Side-chain requirements of a nanobody directed against a DUF2442 domain

A surface that mixes hydrophobic side chains with carboxylates poses an awkward chemical problem: a binder must cover the nonpolar groups without stripping water from charges that it cannot pair. The site considered here, on a DUF2442 domain-containing protein from a Chloroflexota bacterium, was of this kind, and the binder was a nanobody (VHH). All structures and outcomes were computed by structure prediction, and none was measured in a laboratory.

Target sequence: MGGALKRSVASSKRTALILKPRGSASLRAKGAALALSVRCDDKRIYVAFDDGREVSKPLLPFLREASARERRNCRITDYKTAIYWPDLDEQVGVDWILDVPEDDVLELAGFKTMIFKRS

Starting nanobody: DVQLVESGGGVVQPGGSLRLSCVASGYTYRIAFMGWYRQAPGKEREKVAHIFNESNIKYADSAKGRFTISRDESKNTVYLQMNSLRPEDTAAYYCRAAMKYSDNDYWGQGTLVTVSS

Predicted starting complex, target first:
């Protein structure tokens, strides 16, 4: 529960579109997955996913500015859609790690999602 | 286009005070990190202080007890209050920001601080 508190949501008052639910197999075919474990060292973020992949990304600039202890103190959020660094009070979405749409990951995790169009 | 604009530099006597400001604009994602750096002539750029949030602030040893970093998120502005200034604080002071999802670091153009009698 606590790990999802900082979800970034655009503050736009756009008209929301009602999405048809998509099946789990369809979302996974598009590359969506949920995180099982994470570790972070001085150079990279490493994430293991429930579809068997292990994916890594170079540290984001703000992570490079954190101490080694702060950086390594990270965990998967309750719904498995983000990585959280408690010392920094920052989250990084699984969608960014996998380079997939955030809504695909959220829908795979069981959230009802709404599309917010960016003009 | 992210833009950082520093202000507040100038010439002061030893023991004086200055307040530096850095205003951020043009960003797309949350700014996760802001910091102040300085570079004296002939020296490497060094961190002076950084802020992730009110509970995560760090100072270089040379700044502890004399300088205070703070952030006004409503104005996307970071400040550096510099007290008890010494000649060795003479440098160009640069603001830096890192956004949550950007691979780029962003730097201001700098503001000059000169401490001399």
């Amino acid at each position: 529960m606590g790990g999802a508190l900082k979800r970034s949501v655009a503050s736009s008052k756009r008209t929301a579109l009602i999405l048809k639910p998509r099946g789990s197999a369809s979302l996974r075919a598009k590359g969506a997955a949920l995180a099982l474990s994470v570790r972070c060292d001085d150079k990279r973020i490493y994430v293991a996913f429930d579809d068997g992949r292990e994916v890594s990304k170079p540290l984001l600039p703000f992570l490079r500015e954190a101490s080694a202890r702060e950086r390594r103190n990270c965990r998967i959020t309750d719904y498995k859609t983000a990585i959280y660094w408690p010392d920094l009070d920052e989250q990084v979405g699984v969608d960014w790690i996998l380079d997939v749409p955030e809504d695909d990951v959220l829908e795979l995790a069981g959230f009802k999602t709404m599309i917010f169009k960016r003009s | 286009d992210v833009q950082l604009v520093e202000s507040g530099g100038g010439v002061v006597q030893p023991g004086g005070s200055l307040r530096l400001s850095c205003v951020a604009s043009g960003y797309t994602y949350r700014i996760a990190f802001m910091g102040w750096y300085r570079q004296a002539p002939g020296k490497e750029r060094e961190k002076v202080a950084h802020i992730f949030n009110e509970s995560n602030i760090k100072y270089a040893d040379s700044a502890k007890g004399r300088f205070t970093i703070s952030r006004d998120e409503s104005k996307n502005t970071v400040y550096l209050q510099m007290n008890s200034l010494r000649p060795e604080d003479t440098a160009a002071y640069y603001c830096r920001a890192a956004m949550k999802y950007s691979d780029n670091d962003y730097w201001g153009q700098g503001t000059l601080v000169t401490v001399s009698s």

Numbering is sequential along each chain, without an antibody numbering scheme, and residues belong to the nanobody unless assigned to the target. Each mutant was built on, and compared with, the baseline, meaning the best design up to that point.

1. F33H+Y101F altered two aromatic residues. Phe33 in CDR1 had rested on target Phe62 and Glu65, while Tyr101 in CDR3 had lain against target Val92 and Trp96 and hydrogen-bonded to the Gly93 backbone. The predicted interface was worse than that of the baseline, which was kept. No reliable binding position emerged; either the more polar histidine or the missing tyrosine hydroxyl may have been responsible.

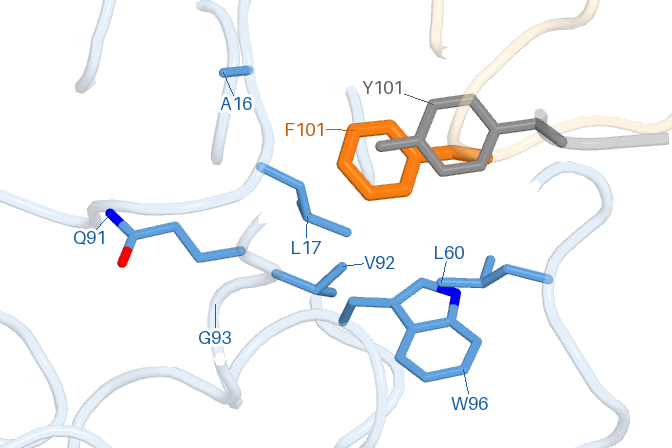
Y101F near target Val92, Gly93 and Trp96, with the old side chain gray, the new one orange and target residues blue. Throughout, dashed lines are the polar contacts of just the one model drawn; the text goes by what most predictions agree on, which may be fewer bonds.

2. A32V+D103V changed Ala32, which had touched target Phe62 and Glu90, and Asp103, which had grazed target Leu60, Pro61 and Arg64. Predicted engagement of the target improved, and this mutant became the baseline. Val32 kept the same partners, and Val103 remained peripheral. Valine may have filled the space beside target Phe62 more fully, or removing a carboxylate may have suited the acidic site.

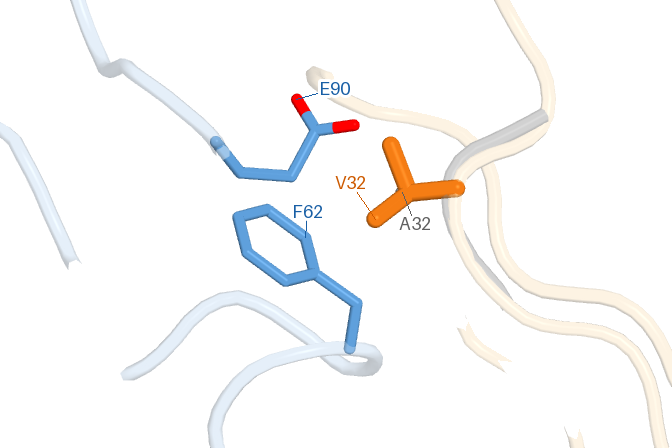
A32V beside target Phe62 and Glu90.

3. R30H+V32K+A98W+Y101V replaced Arg30, salt-bridged to target Glu90; Val32, against target Phe62 and Glu90; Ala98, against target Pro61 and Phe62; and Tyr101, beside target Val92 and Trp96. Recognition was predicted to deteriorate sharply, and the mutant was discarded. The complex could not be modelled with confidence. A charge and a bulky indole next to target Phe62 were plausible liabilities, as was losing the tyrosine ring.

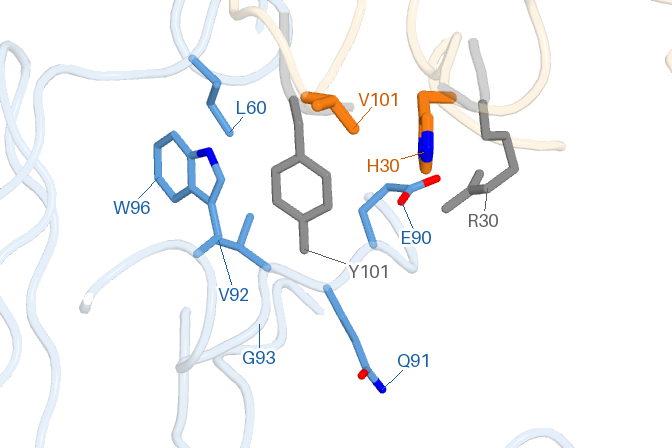
Y101V and R30H overlaid on the earlier pose, near target Glu90, Val92 and Trp96.

4. Y27Q+M34L+A98I+M99L involved Tyr27 and Met34, which had no steady target contact, Ala98, on target Pro61 and Phe62, and Met99, which had brushed target Phe62. In prediction the mutant looked like an improvement, and it became the baseline. Ile98 additionally reached target Glu65, while the other new residues made no lasting contact. The pose shifted, Lys100 took over the salt bridge to target Glu90 from Arg30, and Tyr37 lost its hydrogen bond to target Glu65. Fuller nonpolar contact at position 98 was a reasonable explanation, although that change was not isolated.

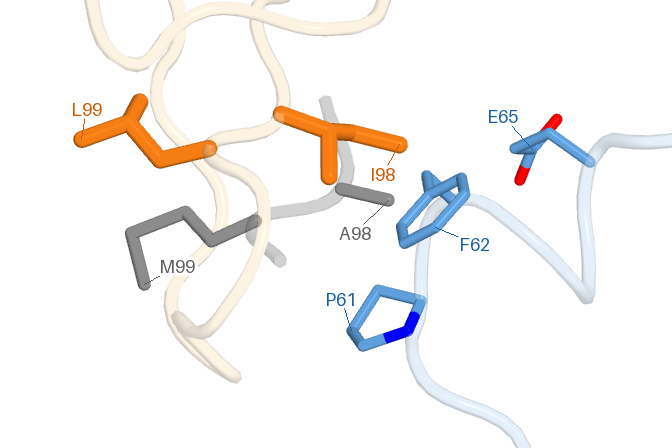
A98I and M99L with target Pro61, Phe62 and Glu65.

5. V32L+F33S+R96S+S102K changed Val32, on target Phe62 and Glu90; Phe33, on target Glu65; Arg96, salt-bridged to that glutamate; and Ser102, at the fringe of target Pro61. Modelled association seemed to deteriorate greatly, so the baseline stood. No dependable pose was found. The serines may have deprived target Glu65 of both aromatic cover and a countercharge.

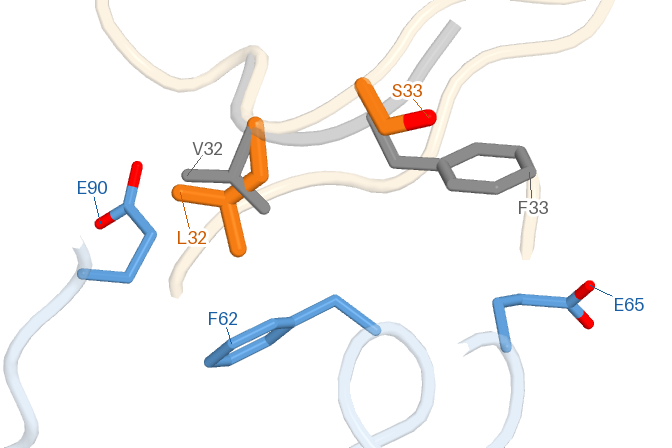
V32L and F33S overlaid on the earlier pose, with target Phe62, Glu65 and Glu90.

6. F52Y+R96S altered Phe52 in CDR2, nestled among target Phe62, Glu65, Ala66 and Leu88, and Arg96, paired with target Glu65. The computed interface was far worse, and neither change was retained. The binder's placement became uncertain. Serine could not replace the ion pair, and the added hydroxyl may have been ill suited to a largely nonpolar recess.

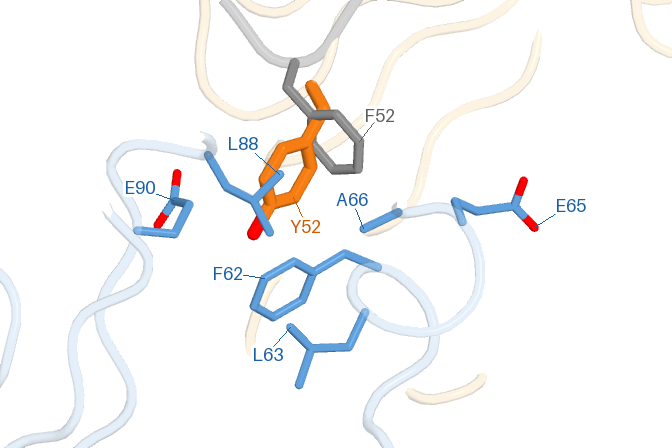
F52Y overlaid on the earlier pose, among target Phe62, Glu65, Ala66 and Leu88.

7. N53Q+Y101I replaced Asn53, hydrogen-bonded to the target Leu88 backbone, and Tyr101, which had contacted target Leu60, Val92, Trp96 and the Gly93 backbone. Predicted engagement was greatly reduced, leaving the baseline unchanged. No trustworthy complex resulted. Glutamine may have overshot the backbone partner, and isoleucine offered neither a flat ring nor a hydroxyl.

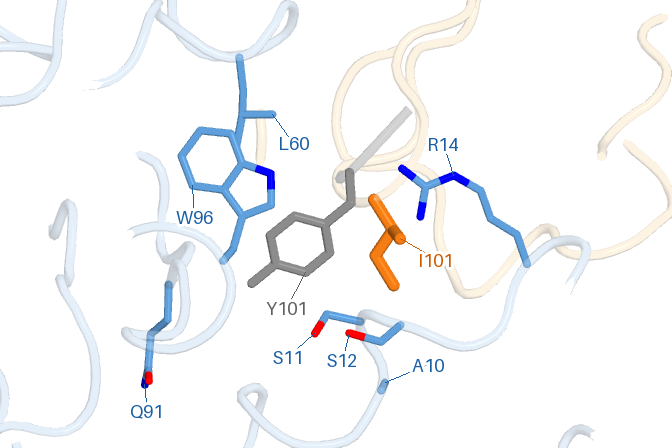
Y101I overlaid on the earlier pose, near target Leu60, Gln91 and Trp96.

8. F52V+N53E changed the adjacent residues that had met target Leu88, Phe52 by nonpolar contact and Asn53 through a backbone hydrogen bond. Recognition was expected to deteriorate severely, and the pair was set aside. The model settled on no credible arrangement. Valine probably underfilled the recess, while glutamate would have brought negative charge toward target Asp87, Asp89 and Glu90.

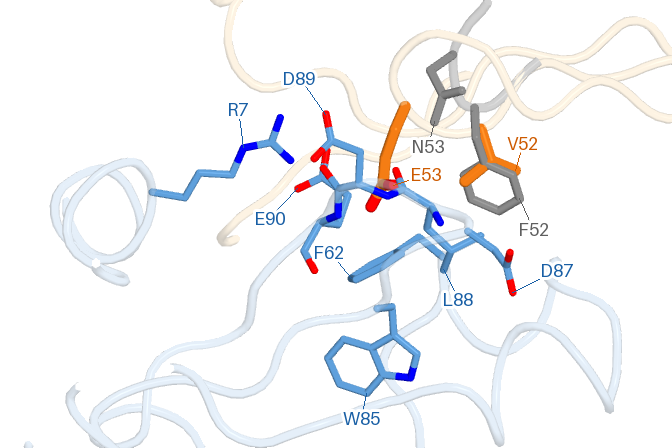
N53E and F52V overlaid on the earlier pose, with target Phe62, Asp87, Leu88, Asp89 and Glu90.

9. Q27Y+N53T+I98A+V103D restored three starting residues and replaced Asn53, the partner of the target Leu88 backbone. Gln27 had made no steady contact, Ile98 had covered target Pro61, Phe62 and Glu65, and Val103 had skimmed target Pro61. In prediction this looked like a large step backward, and it was dropped. The pose was unresolved, perhaps because reduced nonpolar bulk compounded the loss of the asparagine amide.

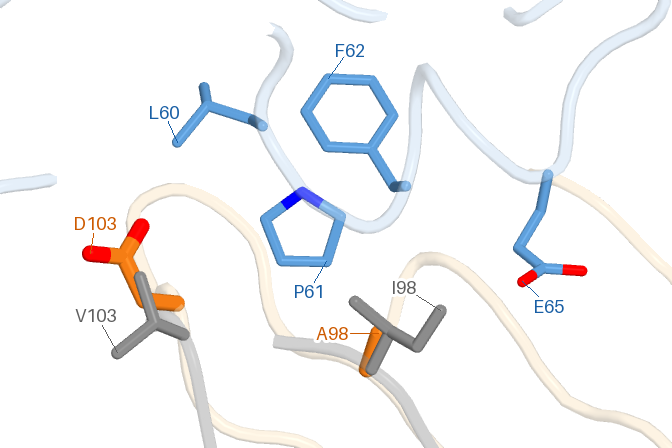
I98A and V103D overlaid on the earlier pose, near target Pro61, Phe62 and Glu65.

10. R30K+F33R+R96G+Y101L altered Arg30, by then without a steady partner; Phe33 and Arg96, both at target Glu65; and Tyr101, against target Leu60, Val92 and Trp96. Computed association seemed to weaken drastically, and the baseline remained. No convincing binding mode appeared. Arginine at position 33 apparently could not compensate for losing the native ion pair and two aromatic rings.

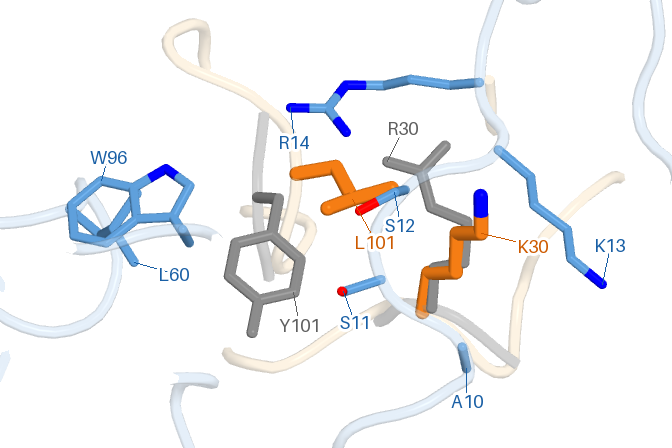
Y101L and R30K overlaid on the earlier pose, near target Arg14, Leu60 and Trp96.

11. E54P+I57A changed two CDR2 residues, neither of which had touched the target consistently. The predicted interface was better, and the mutant became the baseline. Pro54 and Ala57 likewise made no steady contact, but the pose shifted and Lys100 settled against target Gln91 and Val92. The contacts did not directly explain the gain; proline may have stiffened the loop, or one fewer carboxylate may have eased repulsion.

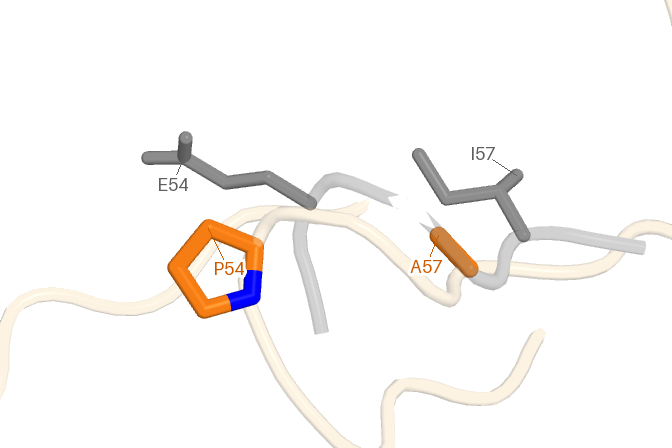
E54P and I57A, with no target residue close enough to be drawn.

12. V32S+I98A shrank Val32, on target Phe62 and Glu90, and Ile98, on target Pro61 and Phe62. Predicted engagement fell steeply, and the baseline was kept. Both smaller residues retained their partners, and Phe33 gained contact with target Phe62, although Lys100 no longer lay against target Gln91. Touching the same residues was apparently insufficient when less nonpolar surface was buried.

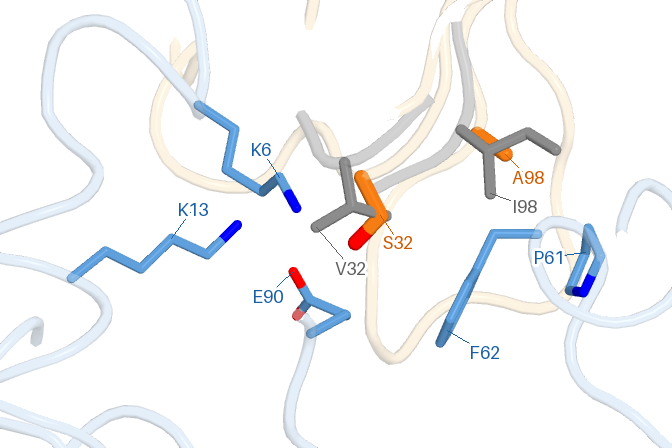
V32S and I98A, with the old binder laid onto the new pose, near target Pro61, Phe62 and Glu90.

13. V32A+F52R replaced Val32, beside target Phe62 and Glu90, and Phe52, among target Phe62, Glu65, Ala66 and Leu88. Recognition was predicted to deteriorate markedly, so the mutant was not adopted. In a shifted pose, Ala32 kept the same neighbors, while Arg52 hydrogen-bonded to the backbone of target Phe62 and Glu65 and still touched Ala66 and Leu88. These bonds probably did not repay the loss of the ring, though the smaller residue at position 32 may also have contributed.

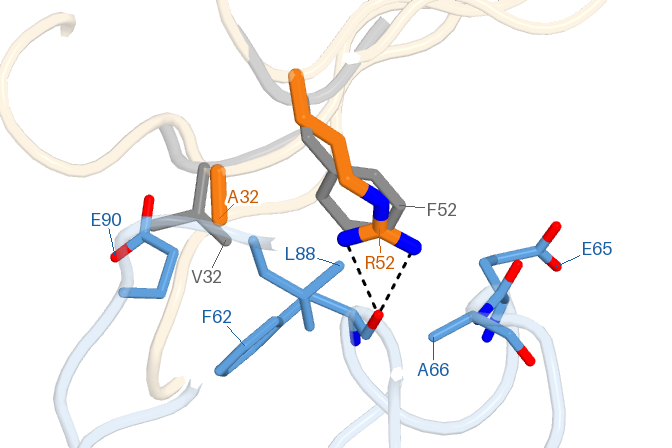
F52R and V32A with target Phe62, Glu65, Ala66, Leu88 and Glu90.

14. N53Y+R96Y+K100E+Y101W changed Asn53 and Tyr101, bonded to the backbone of target Leu88 and Gly93, and Arg96 and Lys100, paired with target Glu65 and Glu90, respectively. The modelled mutant looked like a major step backward and was rejected. It could not be placed reliably. Both salt bridges were forfeited, and Glu100 would presumably have repelled target Glu90.

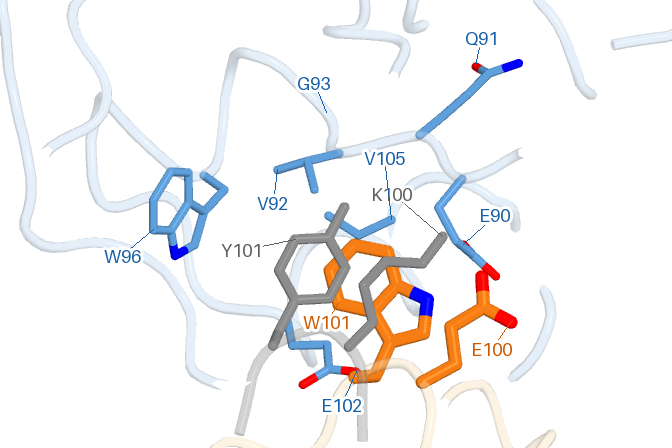
Y101W and K100E overlaid on the earlier pose, near target Glu90, Gly93 and Trp96.

15. F33Y+Y101W enlarged Phe33, on target Glu65, and Tyr101, which had met target Val92, Trp96, Glu102 and the Gly93 backbone. Predicted association seemed to deteriorate substantially, and the baseline held. The pose shifted, with Tyr33 still on target Glu65. Trp101 kept target Val92 and Trp96 but lost Glu102 and the Gly93 hydrogen bond, suggesting that aromatic character alone was insufficient here, although Tyr33 may have shared the cost.

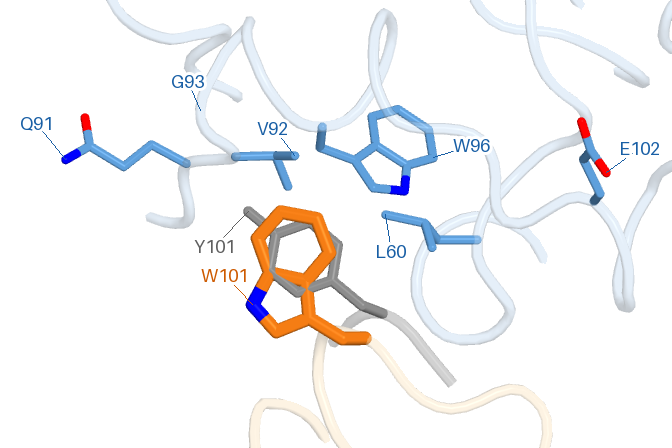
Y101W beside target Val92, Gly93, Trp96 and Glu102.

16. F33D+K100Y replaced Phe33, against target Glu65, and Lys100, which had paired with target Glu90, bonded to the Gln91 backbone and lain along Gln91 and Val92. The computed interface was far poorer, and the changes were abandoned. The nanobody adopted a different pose, in which Asp33 only grazed target Ile115 and Tyr100 contacted target Thr81, Asp95, Glu102, Leu106 and Phe111. Repulsion from target Glu65 and the lost ion pair probably disfavored the original arrangement.

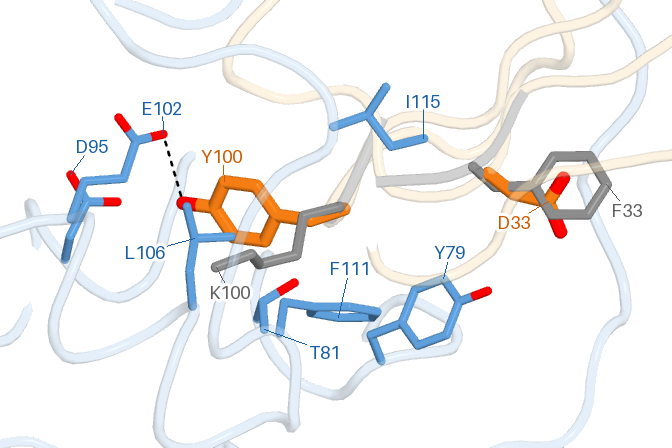
K100Y and F33D, with the old binder laid onto the new pose, near target Thr81, Asp95, Glu102 and Ile115.

17. R30H+F33K+H50E+F52N altered Arg30, now salt-bridged to target Glu102; Phe33 and His50, which had touched target Glu65 firmly and lightly, respectively; and Phe52, in its recess beside target Leu88. Predicted engagement was much reduced, and the baseline was retained. No well-defined complex formed in the model. Polar residues at both phenylalanine positions probably dismantled the nonpolar contact, and Glu50 would have added like charge near target Glu65.

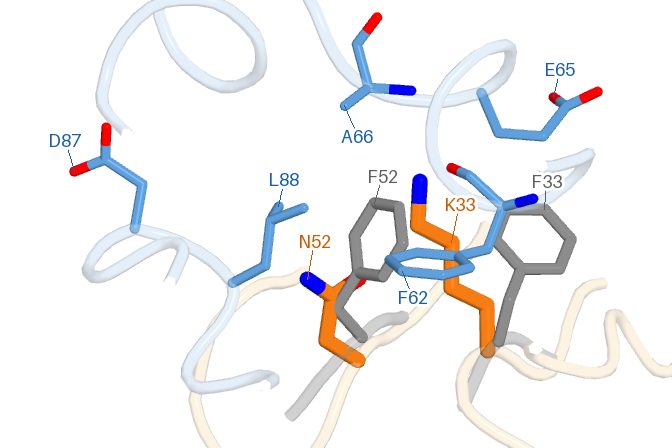
F52N and F33K overlaid on the earlier pose, with target Phe62, Glu65, Ala66 and Leu88.

18. N53I+R96Y replaced Asn53, hydrogen-bonded to the target Leu88 backbone, and Arg96, salt-bridged to target Glu65. Recognition was expected to suffer greatly, and the mutant was discarded. Its orientation remained undetermined. An isoleucine side chain cannot hydrogen-bond and tyrosine carries no positive charge, so both polar anchors were presumably lost.

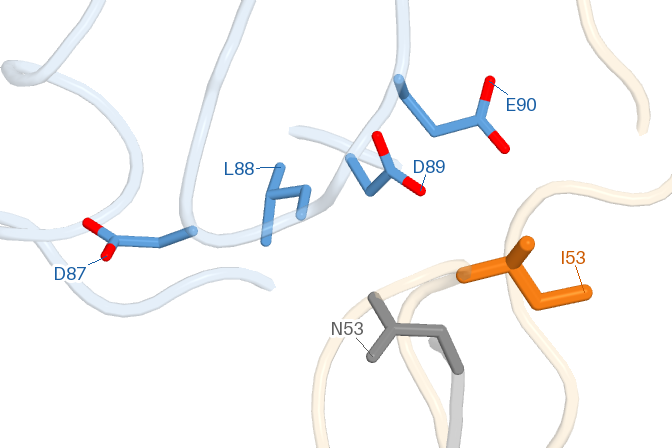
N53I overlaid on the earlier pose, near target Asp87, Leu88, Asp89 and Glu90.

19. N53S+I98A shortened Asn53, at the target Leu88 backbone, and Ile98, on target Pro61 and Phe62. In prediction the mutant looked considerably worse, and the baseline stayed. The pose shifted: Ser53 found no steady partner, Ala98 kept its neighbors, and Lys100 lost contact with target Val92. Serine was probably too short for the hydrogen bond, and alanine buried less surface.

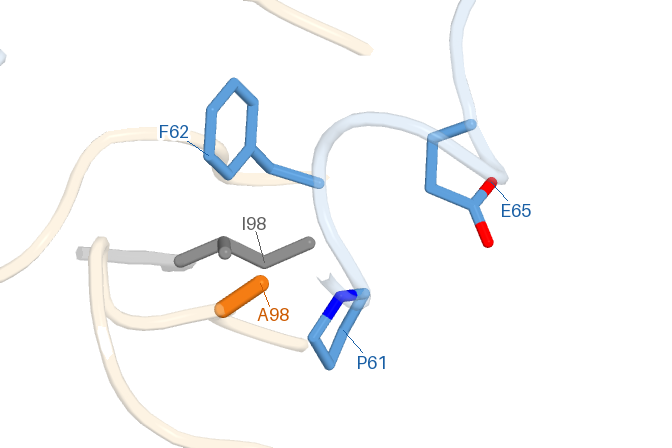
I98A beside target Pro61, Phe62 and Glu65.

The best design overall was mutant 11, which carried Y27Q+A32V+M34L+E54P+I57A+A98I+M99L+D103V. Its interface was confidently modelled and was predicted to be far better than that of the starting nanobody.

Final nanobody: DVQLVESGGGVVQPGGSLRLSCVASGQTYRIVFLGWYRQAPGKEREKVAHIFNPSNAKYADSAKGRFTISRDESKNTVYLQMNSLRPEDTAAYYCRAILKYSVNDYWGQGTLVTVSS

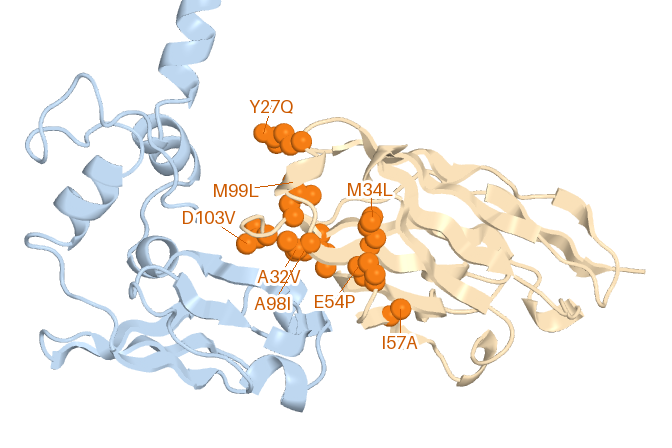
The whole final complex, with the target pale blue, the binder pale orange and side chains that differ from the start shown as orange spheres.

No change was tested alone, so the preferences of this target were inferred from combinations. The predictions favored a nonpolar center around target Phe62, with the branched side chains of Val32 and Ile98 against it and the plain ring of Phe52 reaching target Ala66 and Leu88. Around that center they favored positive partners for the target's carboxylates: Arg96 and Lys47 at Glu65, which Phe33 also covered, Lys100 at Glu90, Lys58 at Glu70 and Arg30 at Glu102. The target backbone was best met by Asn53 at Leu88, Asn56 at Asp87, Lys100 at Gln91 and Tyr101 at Gly93, with the tyrosine ring against target Val92 and Trp96. Positions 47, 56 and 58 were never varied.

Every mutant that replaced Phe33, Phe52, Asn53, Arg96, Lys100 or Tyr101 was predicted to fare worse, even when the replacement was conservative. The predictions therefore favored keeping these residues, avoiding new acidic side chains facing the site, and neither shrinking nor further enlarging Val32 and Ile98. Predicted gains came from mutants that modestly enlarged the alanines beside target Phe62 or altered positions at and beyond the edge of the interface.